Tuning a minibinder against the ribonuclease P protein

The starting design is a 74-residue minibinder that lays a helix across its target's β-sheet and pairs a strand with the sheet's edge. The target is the protein component of ribonuclease P from Oscillospiraceae. Nothing here has been tested at the bench: the structures and all effects on binding are computed.

The target sequence: MNKQPKPLTLTLNKEFRHAYYQGKSCATPYFILYLVRGRTGMRRYGITTSKKLGGAVQRNRARRLLRTAVWALADELPPGKDLVFVARERILSAKSPEVAAALRSALQRVQREPASGVSRRRGKPPAKKAAVPAGSGKEA

The starting binder: GEEKEGEMIVALFSLAMERYEDEYKKYGLFLAIDLDVDIKINPKTGKKIYSANSKLYDKNDNLIAEIDLEIEEQ

Structure prediction before any mutation:
């Protein structure tokens, strides 16, 4: 239980920002996943919550759901990468298998290159997901 | 907006990962870092300050370490 007496401030450097901008991310209804270059032989992950999720009970629930999904997919995680999660409010109404399925899909999407060469260099991640017209009675 | 928040949150994780380097070496490869983030404004500069309480857990949900982190938007 030792706290480190290191300075409380961090200056972002170009190497960190370069990794962030060149890193891969994927938004789901339950979380945003950032796939960041890690270290050889390490698989690390972190779960971010904030007051937007509510109080401590809600934030702990989000963490439990994400932690459970990560452990369920432990053998499928890319080696040498760090996983950074930002929980989104919708996770609070999710069931554990739904979060795990979203993580599996997110891991595949974040590692794949777009099939189309059309510009995918949007700075804003796509927020829409699974809202196919099938739910409105149109089937492909 | 959201791109800036994501950048700052990844920076907080990078700081936490650096601070927990020895624990990762000692306890293994799958250690979870929790970050509980709060955003406030530095009243003297107007810049956002991202404060976080960070907890490190092993695979059995045992608390291994806890630190407080803070970064200021540039």
């Amino acid at each position: 239980m030792n706290k480190q007496p290191k300075p409380l401030t961090l200056t972002l450097n170009k190497e960190f920002r370069h990794a962030y901008y060149q890193g891969k991310s994927c938004a789901t209804p339950y979380f945003i996943l950032y796939l960041v270059r890690g270290r050889t032989g390490m698989r690390r992950y972190g779960i971010t919550t904030s007051k937007k999720l509510g109080g401590a009970v809600q934030r702990n629930r989000a963490r439990r759901l994400l932690r459970t999904a990560v452990w369920a997919l432990a053998d499928e995680l890319p080696p040498g990468k760090d996983l950074v999660f930002v929980a989104r409010e919708r996770i609070l109404s999710a069931k554990s298998p739904e979060v795990a399925a979203a993580l599996r899909s997110a891991l595949q999407r974040v590692q794949r290159e777009p099939a189309s060469g059309v510009s995918r260099r949007r700075g804003k991640p796509p927020a829409k997901k699974a809202a196919v017209p099938a739910g409105s009675g149109k089937e492909a | 907006g959201e791109e800036k928040e994501g950048e700052m949150i990844v920076a907080l994780f990078s700081l936490a990962m650096e601070r927990y380097e020895d624990e990762y070496k000692k306890y293994g490869l799958f250690l979870a870092i929790d970050l509980d983030v709060d955003i406030k404004i530095n009243p003297k500069t107007g810049k956002k300050i991202y404060s976080a309480n960070s907890k490190l857990y092993d695979k059995n949900d045992n608390l291994i370490a806890e630190i407080d982190l803070e970064i200021e938007e540039q």

The binder's first helix rests Ile9, Val10 and Phe13 on the sheet. Along its first strand, Ile33, Leu35 and Val37 form backbone hydrogen bonds with target Tyr45, Ile47 and Thr49, while the intervening aspartates meet target arginines. Each candidate makes changes to the template, meaning the best binder so far, and is compared with it.

Binder Met17 lies against target Arg44 and Asp82, and binder Phe30 against target Arg43, Trp71, Ala74 and Leu77. Should p.Met17His with p.Phe30Asn be considered a gain-of-binding variant? No, predicted binding is about level, and the template stays. His17 hydrogen-bonds to both of methionine's partners, while Asn30 only grazes target Arg43. The new bonds may offset the lost packing.

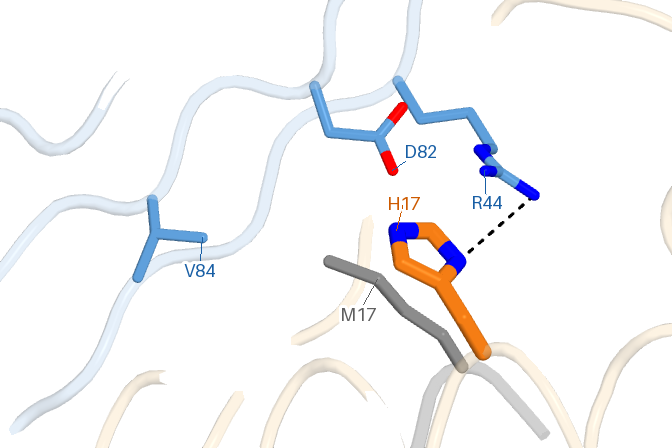
The p.Met17His site, with the old side chain gray, the new one orange, and target Arg44, Asp82 and Val84 blue. Throughout, dashed lines are the polar contacts of just the one model drawn; the text counts only contacts that most of the models share.

Binder Tyr24 touches target Arg44, and binder Glu72 has no steady partner. Does p.Tyr24Met with p.Glu72Lys favour or disfavour binding? It does neither in the prediction. Met24 keeps the arginine contact, and Lys72 meets target Thr9 and forms backbone bonds with Leu10 and Leu12. The contacts do not explain why these additions bring no benefit.

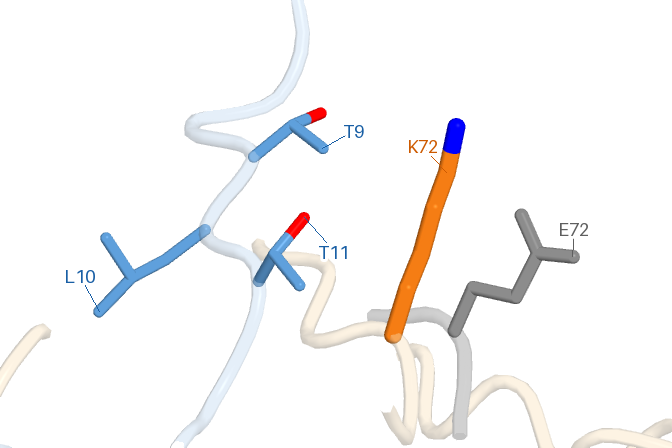
The p.Glu72Lys change beside target Thr9, Leu10 and Thr11.

In the binder's first strand, Ala32 touches target Tyr45 and Asp34 forms salt bridges with target Arg63 and Arg67. What do p.Ala32Asn and p.Asp34Pro do to the strength of the complex? They are predicted to weaken it. Asn32 still meets the tyrosine, but Pro34 makes neither bridge. Lost charge and proline's poor fit in strands are plausible causes, though the two changes are not tested separately.

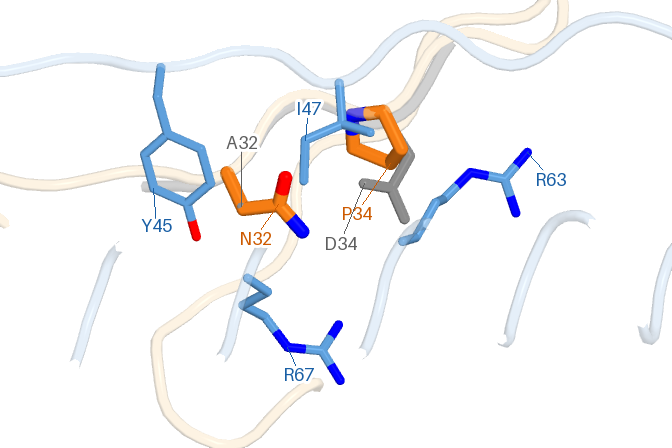
The p.Asp34Pro and p.Ala32Asn changes with target Tyr45, Arg63 and Arg67.

Binder Glu7 leans on target Tyr20, and binder Asp38 pairs with target Lys51. Should p.Glu7Leu with p.Asp38Trp count as a gain of binding? No, the modelled effect is neutral. Leu7 reaches target Phe16 as well as Tyr20, while Trp38 finds no lasting contact. Extra hydrophobic packing may balance the missing salt bridge.

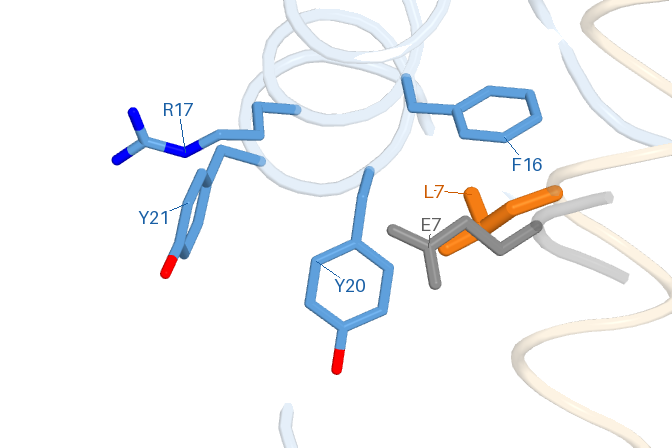
The p.Glu7Leu change near target Phe16, Arg17, Tyr20 and Tyr21.

Binder Gly6 skims target Tyr34, while binder Phe13 covers target Gly46, Ile47, Thr48 and Val84. Do p.Gly6Ala and p.Phe13Arg favour or disfavour binding? They strongly disfavour it, as modelled. Ala6 sits much as glycine does, but Arg13 retains only Val84, and binder Ile9 loses target Val86. The likely problem is a charge replacing a flat ring on a largely nonpolar patch.

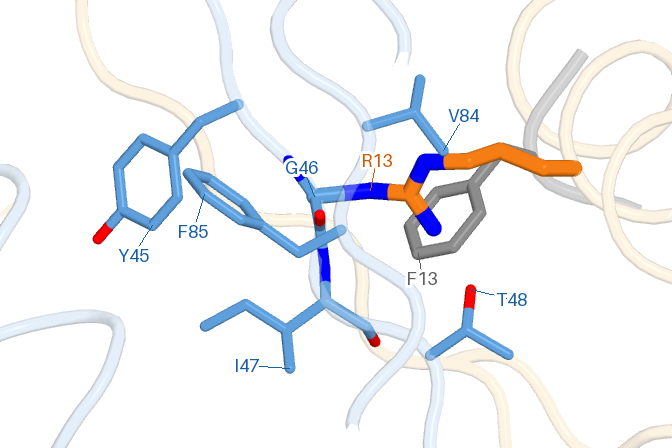
The p.Phe13Arg change over target Gly46, Ile47, Thr48 and Val84.

Binder Val10 sits against target Tyr20 and Tyr34, one helical turn from where binder Phe13 meets the sheet. What do p.Val10Thr and p.Phe13Lys do to the complex? They are predicted to weaken it greatly. No reliable bound arrangement emerges, so there are no contacts to read. A second poor result with a positive residue at 13 suggests that charge is unwelcome there, although the more polar Thr10 may contribute.

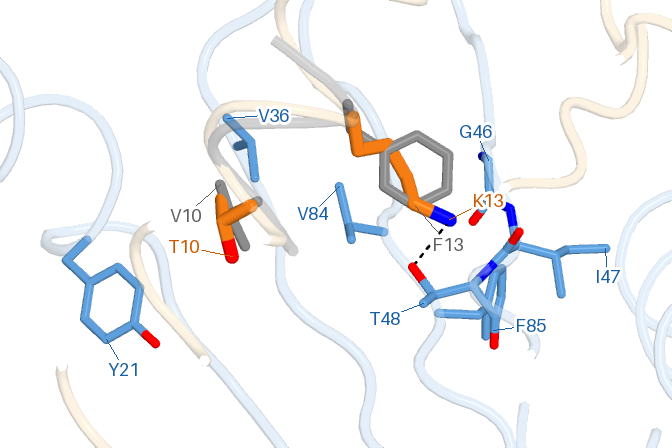
The p.Phe13Lys and p.Val10Thr changes with target Tyr21, Val36, Gly46 and Val84.

Binder Ser14 has no stable contact, and binder Tyr57 just brushes target Arg67. Is p.Ser14Asn with p.Tyr57Phe a gain-of-binding variant? No, computed binding hardly moves. Asn14 only just reaches target Tyr20 and Val36, and Phe57 remains marginal, so neither seems to engage enough surface to matter.

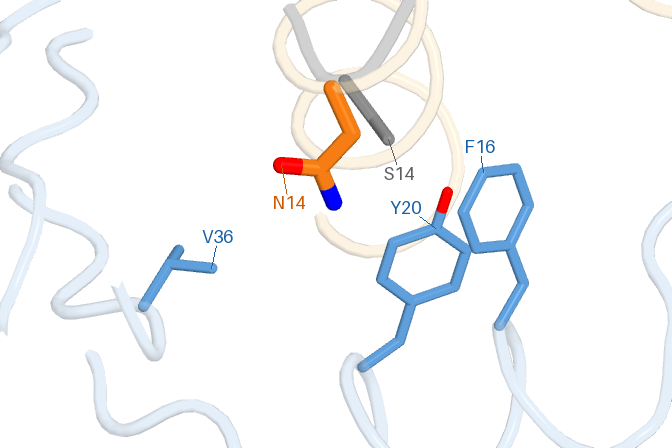
The p.Ser14Asn change near target Phe16, Tyr20 and Val36.

Binder Asp36 both packs against and forms a salt bridge with target Arg59, while binder Gly6 scarcely meets target Tyr34. Do p.Gly6Ser and p.Asp36Glu favour or disfavour binding? They are expected to disfavour it. Ser6 gains a hydrogen bond to the tyrosine, and Glu36 keeps the bridge but loses the packing. The longer acid may fit less well, or serine may crowd the helix against the sheet.

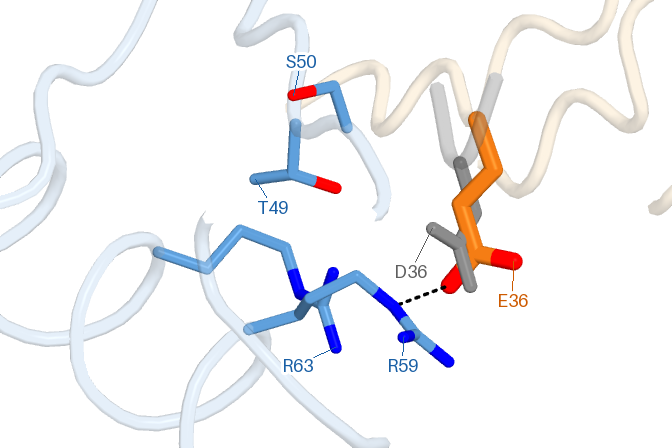
The p.Asp36Glu change with target Thr49, Ser50, Arg59 and Arg63.

Neither Ser14 nor Ile67 of the binder holds a steady target contact. What do p.Ser14His and p.Ile67Leu do to the strength of the complex? They strengthen it in the prediction, and this candidate becomes the template. His14 settles against target Phe16 and Tyr20, while Leu67 stays off the interface. A ring probably suits this aromatic patch better than serine or asparagine, though an indirect effect of Leu67 remains possible.

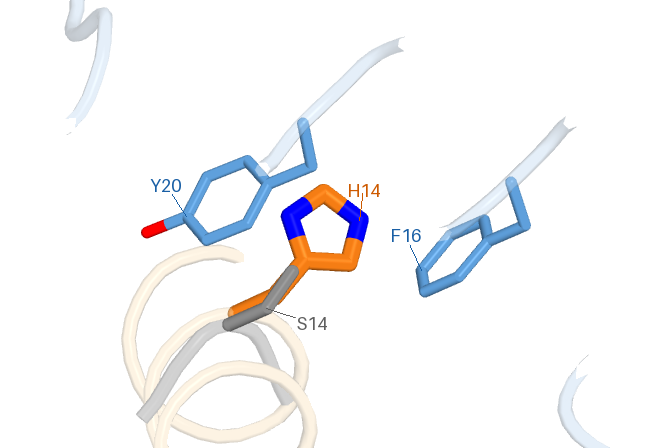
The p.Ser14His change beside target Phe16 and Tyr20.

In this template, Asp38 and Asp61 form salt bridges with target Lys51 and Arg67, respectively. Should p.Asp38Glu with p.Asp61Gln be considered a gain of binding? No, it loses predicted binding. Both bridges fade to glancing contacts, and binder His14 loses target Phe16. Since an earlier candidate tolerates tryptophan at 38, the missing charge at 61 is the likelier cause.

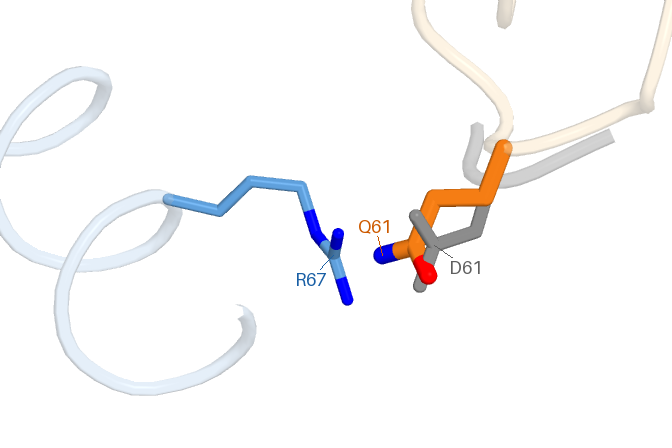
The p.Asp61Gln change beside target Arg67.

Binder Leu15 has no regular partner, and the binder's terminal Gln74 rests on target Thr11. Do p.Leu15Trp and p.Gln74Ser favour or disfavour binding? They disfavour it, as computed. Trp15 reaches target Leu8, Thr9 and Leu10, but Ser74 makes only faint contact, and binder Glu7, Val10 and His14 each lose an interaction. The bulky ring may win its contacts by displacing the helix.

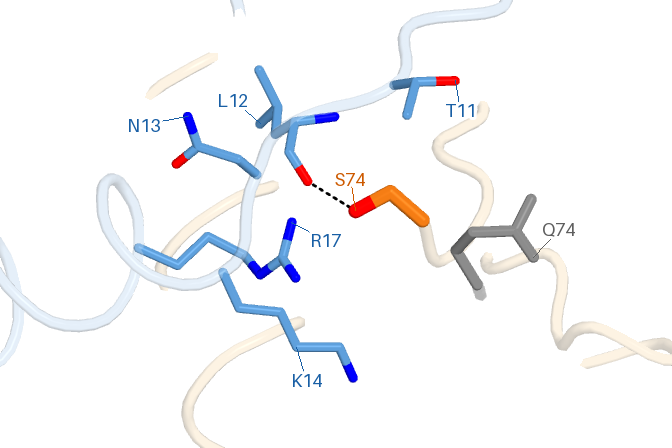
The p.Gln74Ser change near target Thr11, Leu12 and Asn13.

Binder Phe30 nestles by target Trp71, Ala74 and Leu77, and binder Ile33 bonds through its backbone to target Tyr45 and Ile47. What do p.Phe30Ile and p.Ile33Phe do to the complex? They weaken the modelled complex severely. Ile30 loses that packing, while Phe33 presses on target Gly46 and drops the Tyr45 bond. Asparagine at 30 is tolerated alongside His17, so suspicion falls on the ring at 33 disturbing the strand pairing.

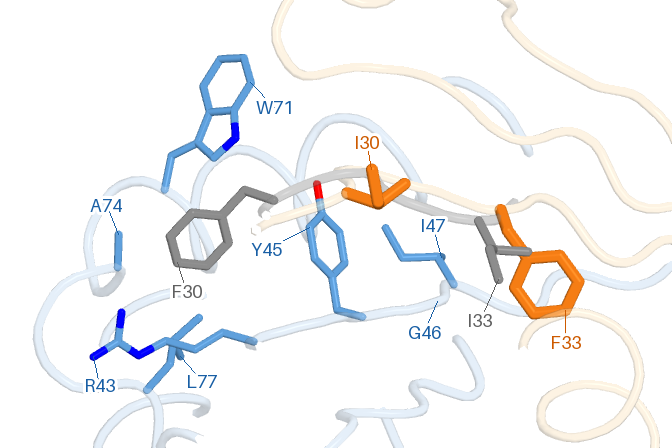
The p.Phe30Ile and p.Ile33Phe changes with target Tyr45, Gly46, Ile47 and Trp71.

Binder Glu7 now touches target Tyr21 and pairs with Arg17, while binder Glu70 skirts target Pro7, Leu8 and Thr9. Is p.Glu7Asp with p.Glu70Val a gain-of-binding variant? No, binding is predicted to fall. Asp7 keeps the salt bridge but loses the tyrosine, and Val70 makes a backbone bond to target Leu8. Shorter reach at 7, or one less acid facing a basic protein, could be responsible.

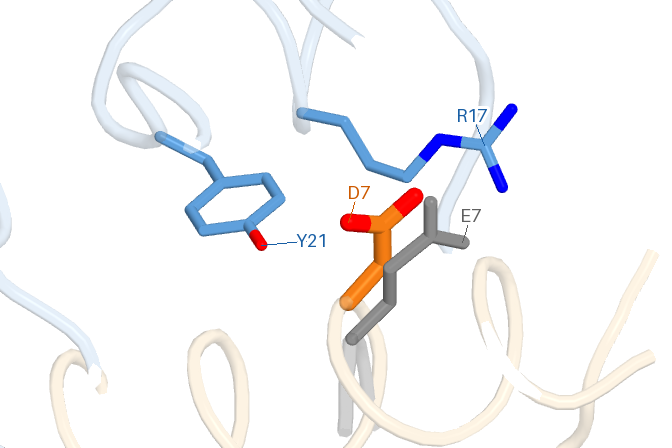
The p.Glu7Asp change with target Arg17 and Tyr21.

Binder Phe13 lies on target Gly46 and Val84, and binder Leu29 hovers by target Gly41, Met42 and Arg43. Do p.Phe13Tyr and p.Leu29Asp favour or disfavour binding? They are predicted to favour it, and both enter the template. Tyr13 preserves the ring's packing and adds a hydrogen bond to target Asp82. Asp29 forms a salt bridge with target Arg43 and hydrogen-bonds to its backbone. Each satisfies a nearby polar group, so either or both may account for the gain.

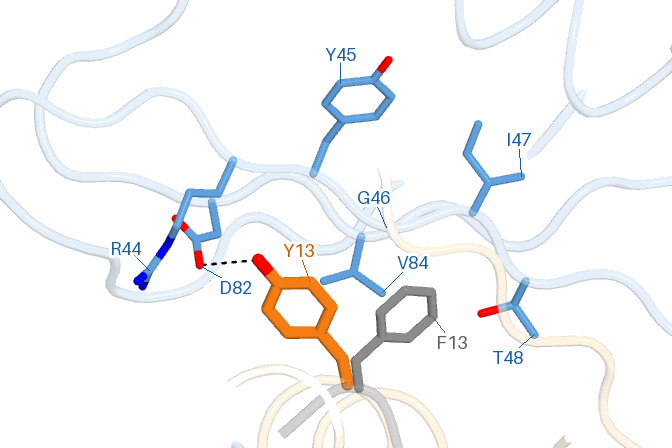
The p.Phe13Tyr change among target Gly46, Asp82 and Val84.

Binder Ile33 still pairs with the target's edge strand, and binder Asp36 with target Arg59. What do p.Ile33Tyr and p.Asp36Ala do to the strength of the complex? They sharply reduce its computed strength. Tyr33 keeps the backbone bonds and meets target Gly46, but Ala36 cannot form a salt bridge, and binder Asp34 loses its bridge to target Arg67. Both the lost charge pairs and another ring at 33 are suspects.

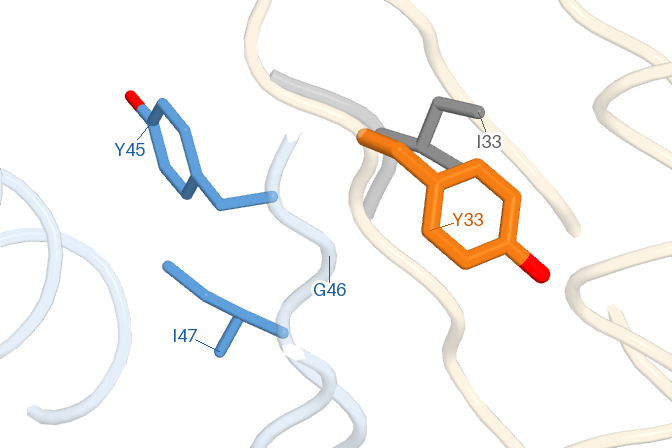
The p.Ile33Tyr change along target Tyr45, Gly46 and Ile47.

Binder Ile71 contacts target Leu10, whereas binder Glu73 has no consistent partner. Should p.Ile71Val with p.Glu73Ile count as a gain of binding? No, the prediction is neutral, and neither is kept. The shorter Val71 only brushes the leucine and Ile73 remains unengaged, suggesting that these side chains contribute little.

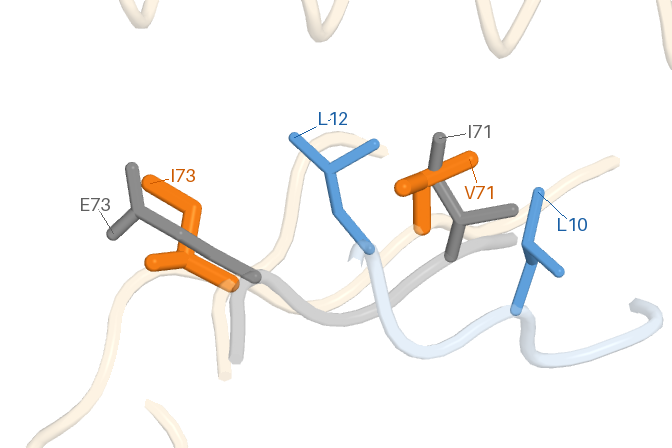
The p.Ile71Val and p.Glu73Ile changes near target Leu10 and Leu12.

Binder Leu69 grazes target Leu8, and binder Glu70 now makes backbone bonds with target Leu8 and Leu10. Do p.Leu69Ala and p.Glu70Asp favour or disfavour binding? They are expected to disfavour it. Neither new residue holds on to the target. Alanine and aspartate are relatively poor strand formers, so this stretch of backbone pairing may loosen.

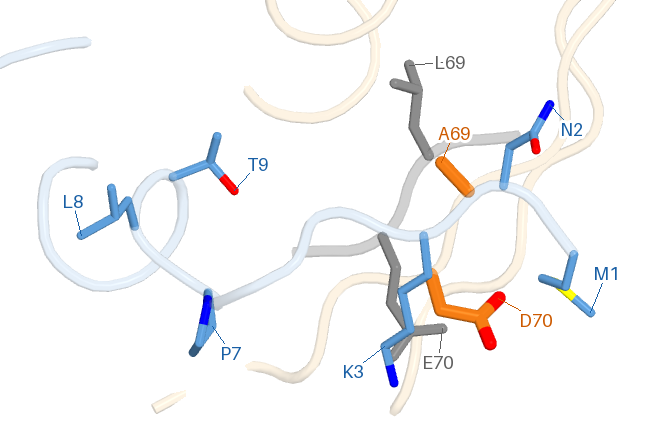
The p.Glu70Asp and p.Leu69Ala changes with target Pro7, Leu8 and Thr9.

Binder Asn53 sits off the interface, and binder Lys59 has only a faint contact with target Trp71. What do p.Asn53Gln and p.Lys59Glu do to the complex? They are predicted to strengthen it, and both are carried forward. Glu59 lies against the tryptophan, while Gln53 remains out of contact. No salt bridge appears at 59, but an acid may suit this arginine-rich face better than lysine does. Gln53 could also help indirectly.

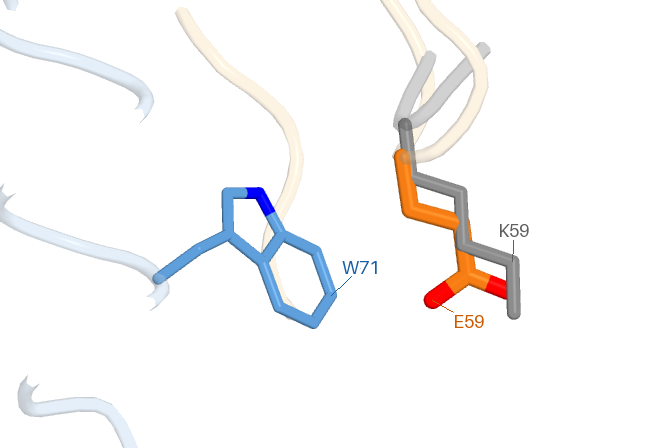
The p.Lys59Glu change beside target Trp71.

That candidate is the best overall, and its predicted binding is far better than that of the start. It carries p.Phe13Tyr, p.Ser14His, p.Leu29Asp, p.Asn53Gln, p.Lys59Glu and p.Ile67Leu.

Its sequence: GEEKEGEMIVALYHLAMERYEDEYKKYGDFLAIDLDVDIKINPKTGKKIYSAQSKLYDENDNLIAELDLEIEEQ

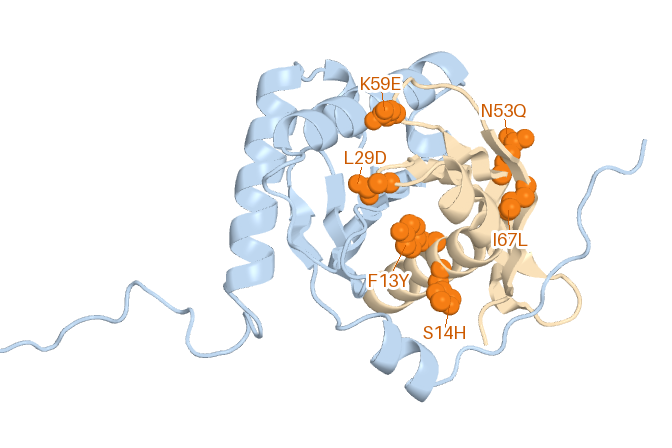
The whole final complex, with the target pale blue, the binder pale orange and side chains that differ from the start as orange spheres.

For this target, the predictions favour a binder helix with nonpolar Ile9 and Val10 on the sheet, an aromatic ring at 13 over target Gly46 and Val84, and histidine at 14 against target Phe16 and Tyr20. Tyrosine at 13 also reaches target Asp82. They favour intact backbone pairing through binder positions 33, 35 and 37, with further pairing at 70. Around that core, the best design places acids at 29, 34, 36 and 61 opposite target arginines, and Phe30 and Glu59 against target Trp71.

Because the changes come in pairs, individual blame is uncertain. Still, the predictions argue against a positive charge at binder position 13, aromatic bulk at 33, proline in the pairing strand, removing the acids that face target Arg59, Arg63 and Arg67, and large side chains that gain contacts at the expense of those the helix already makes.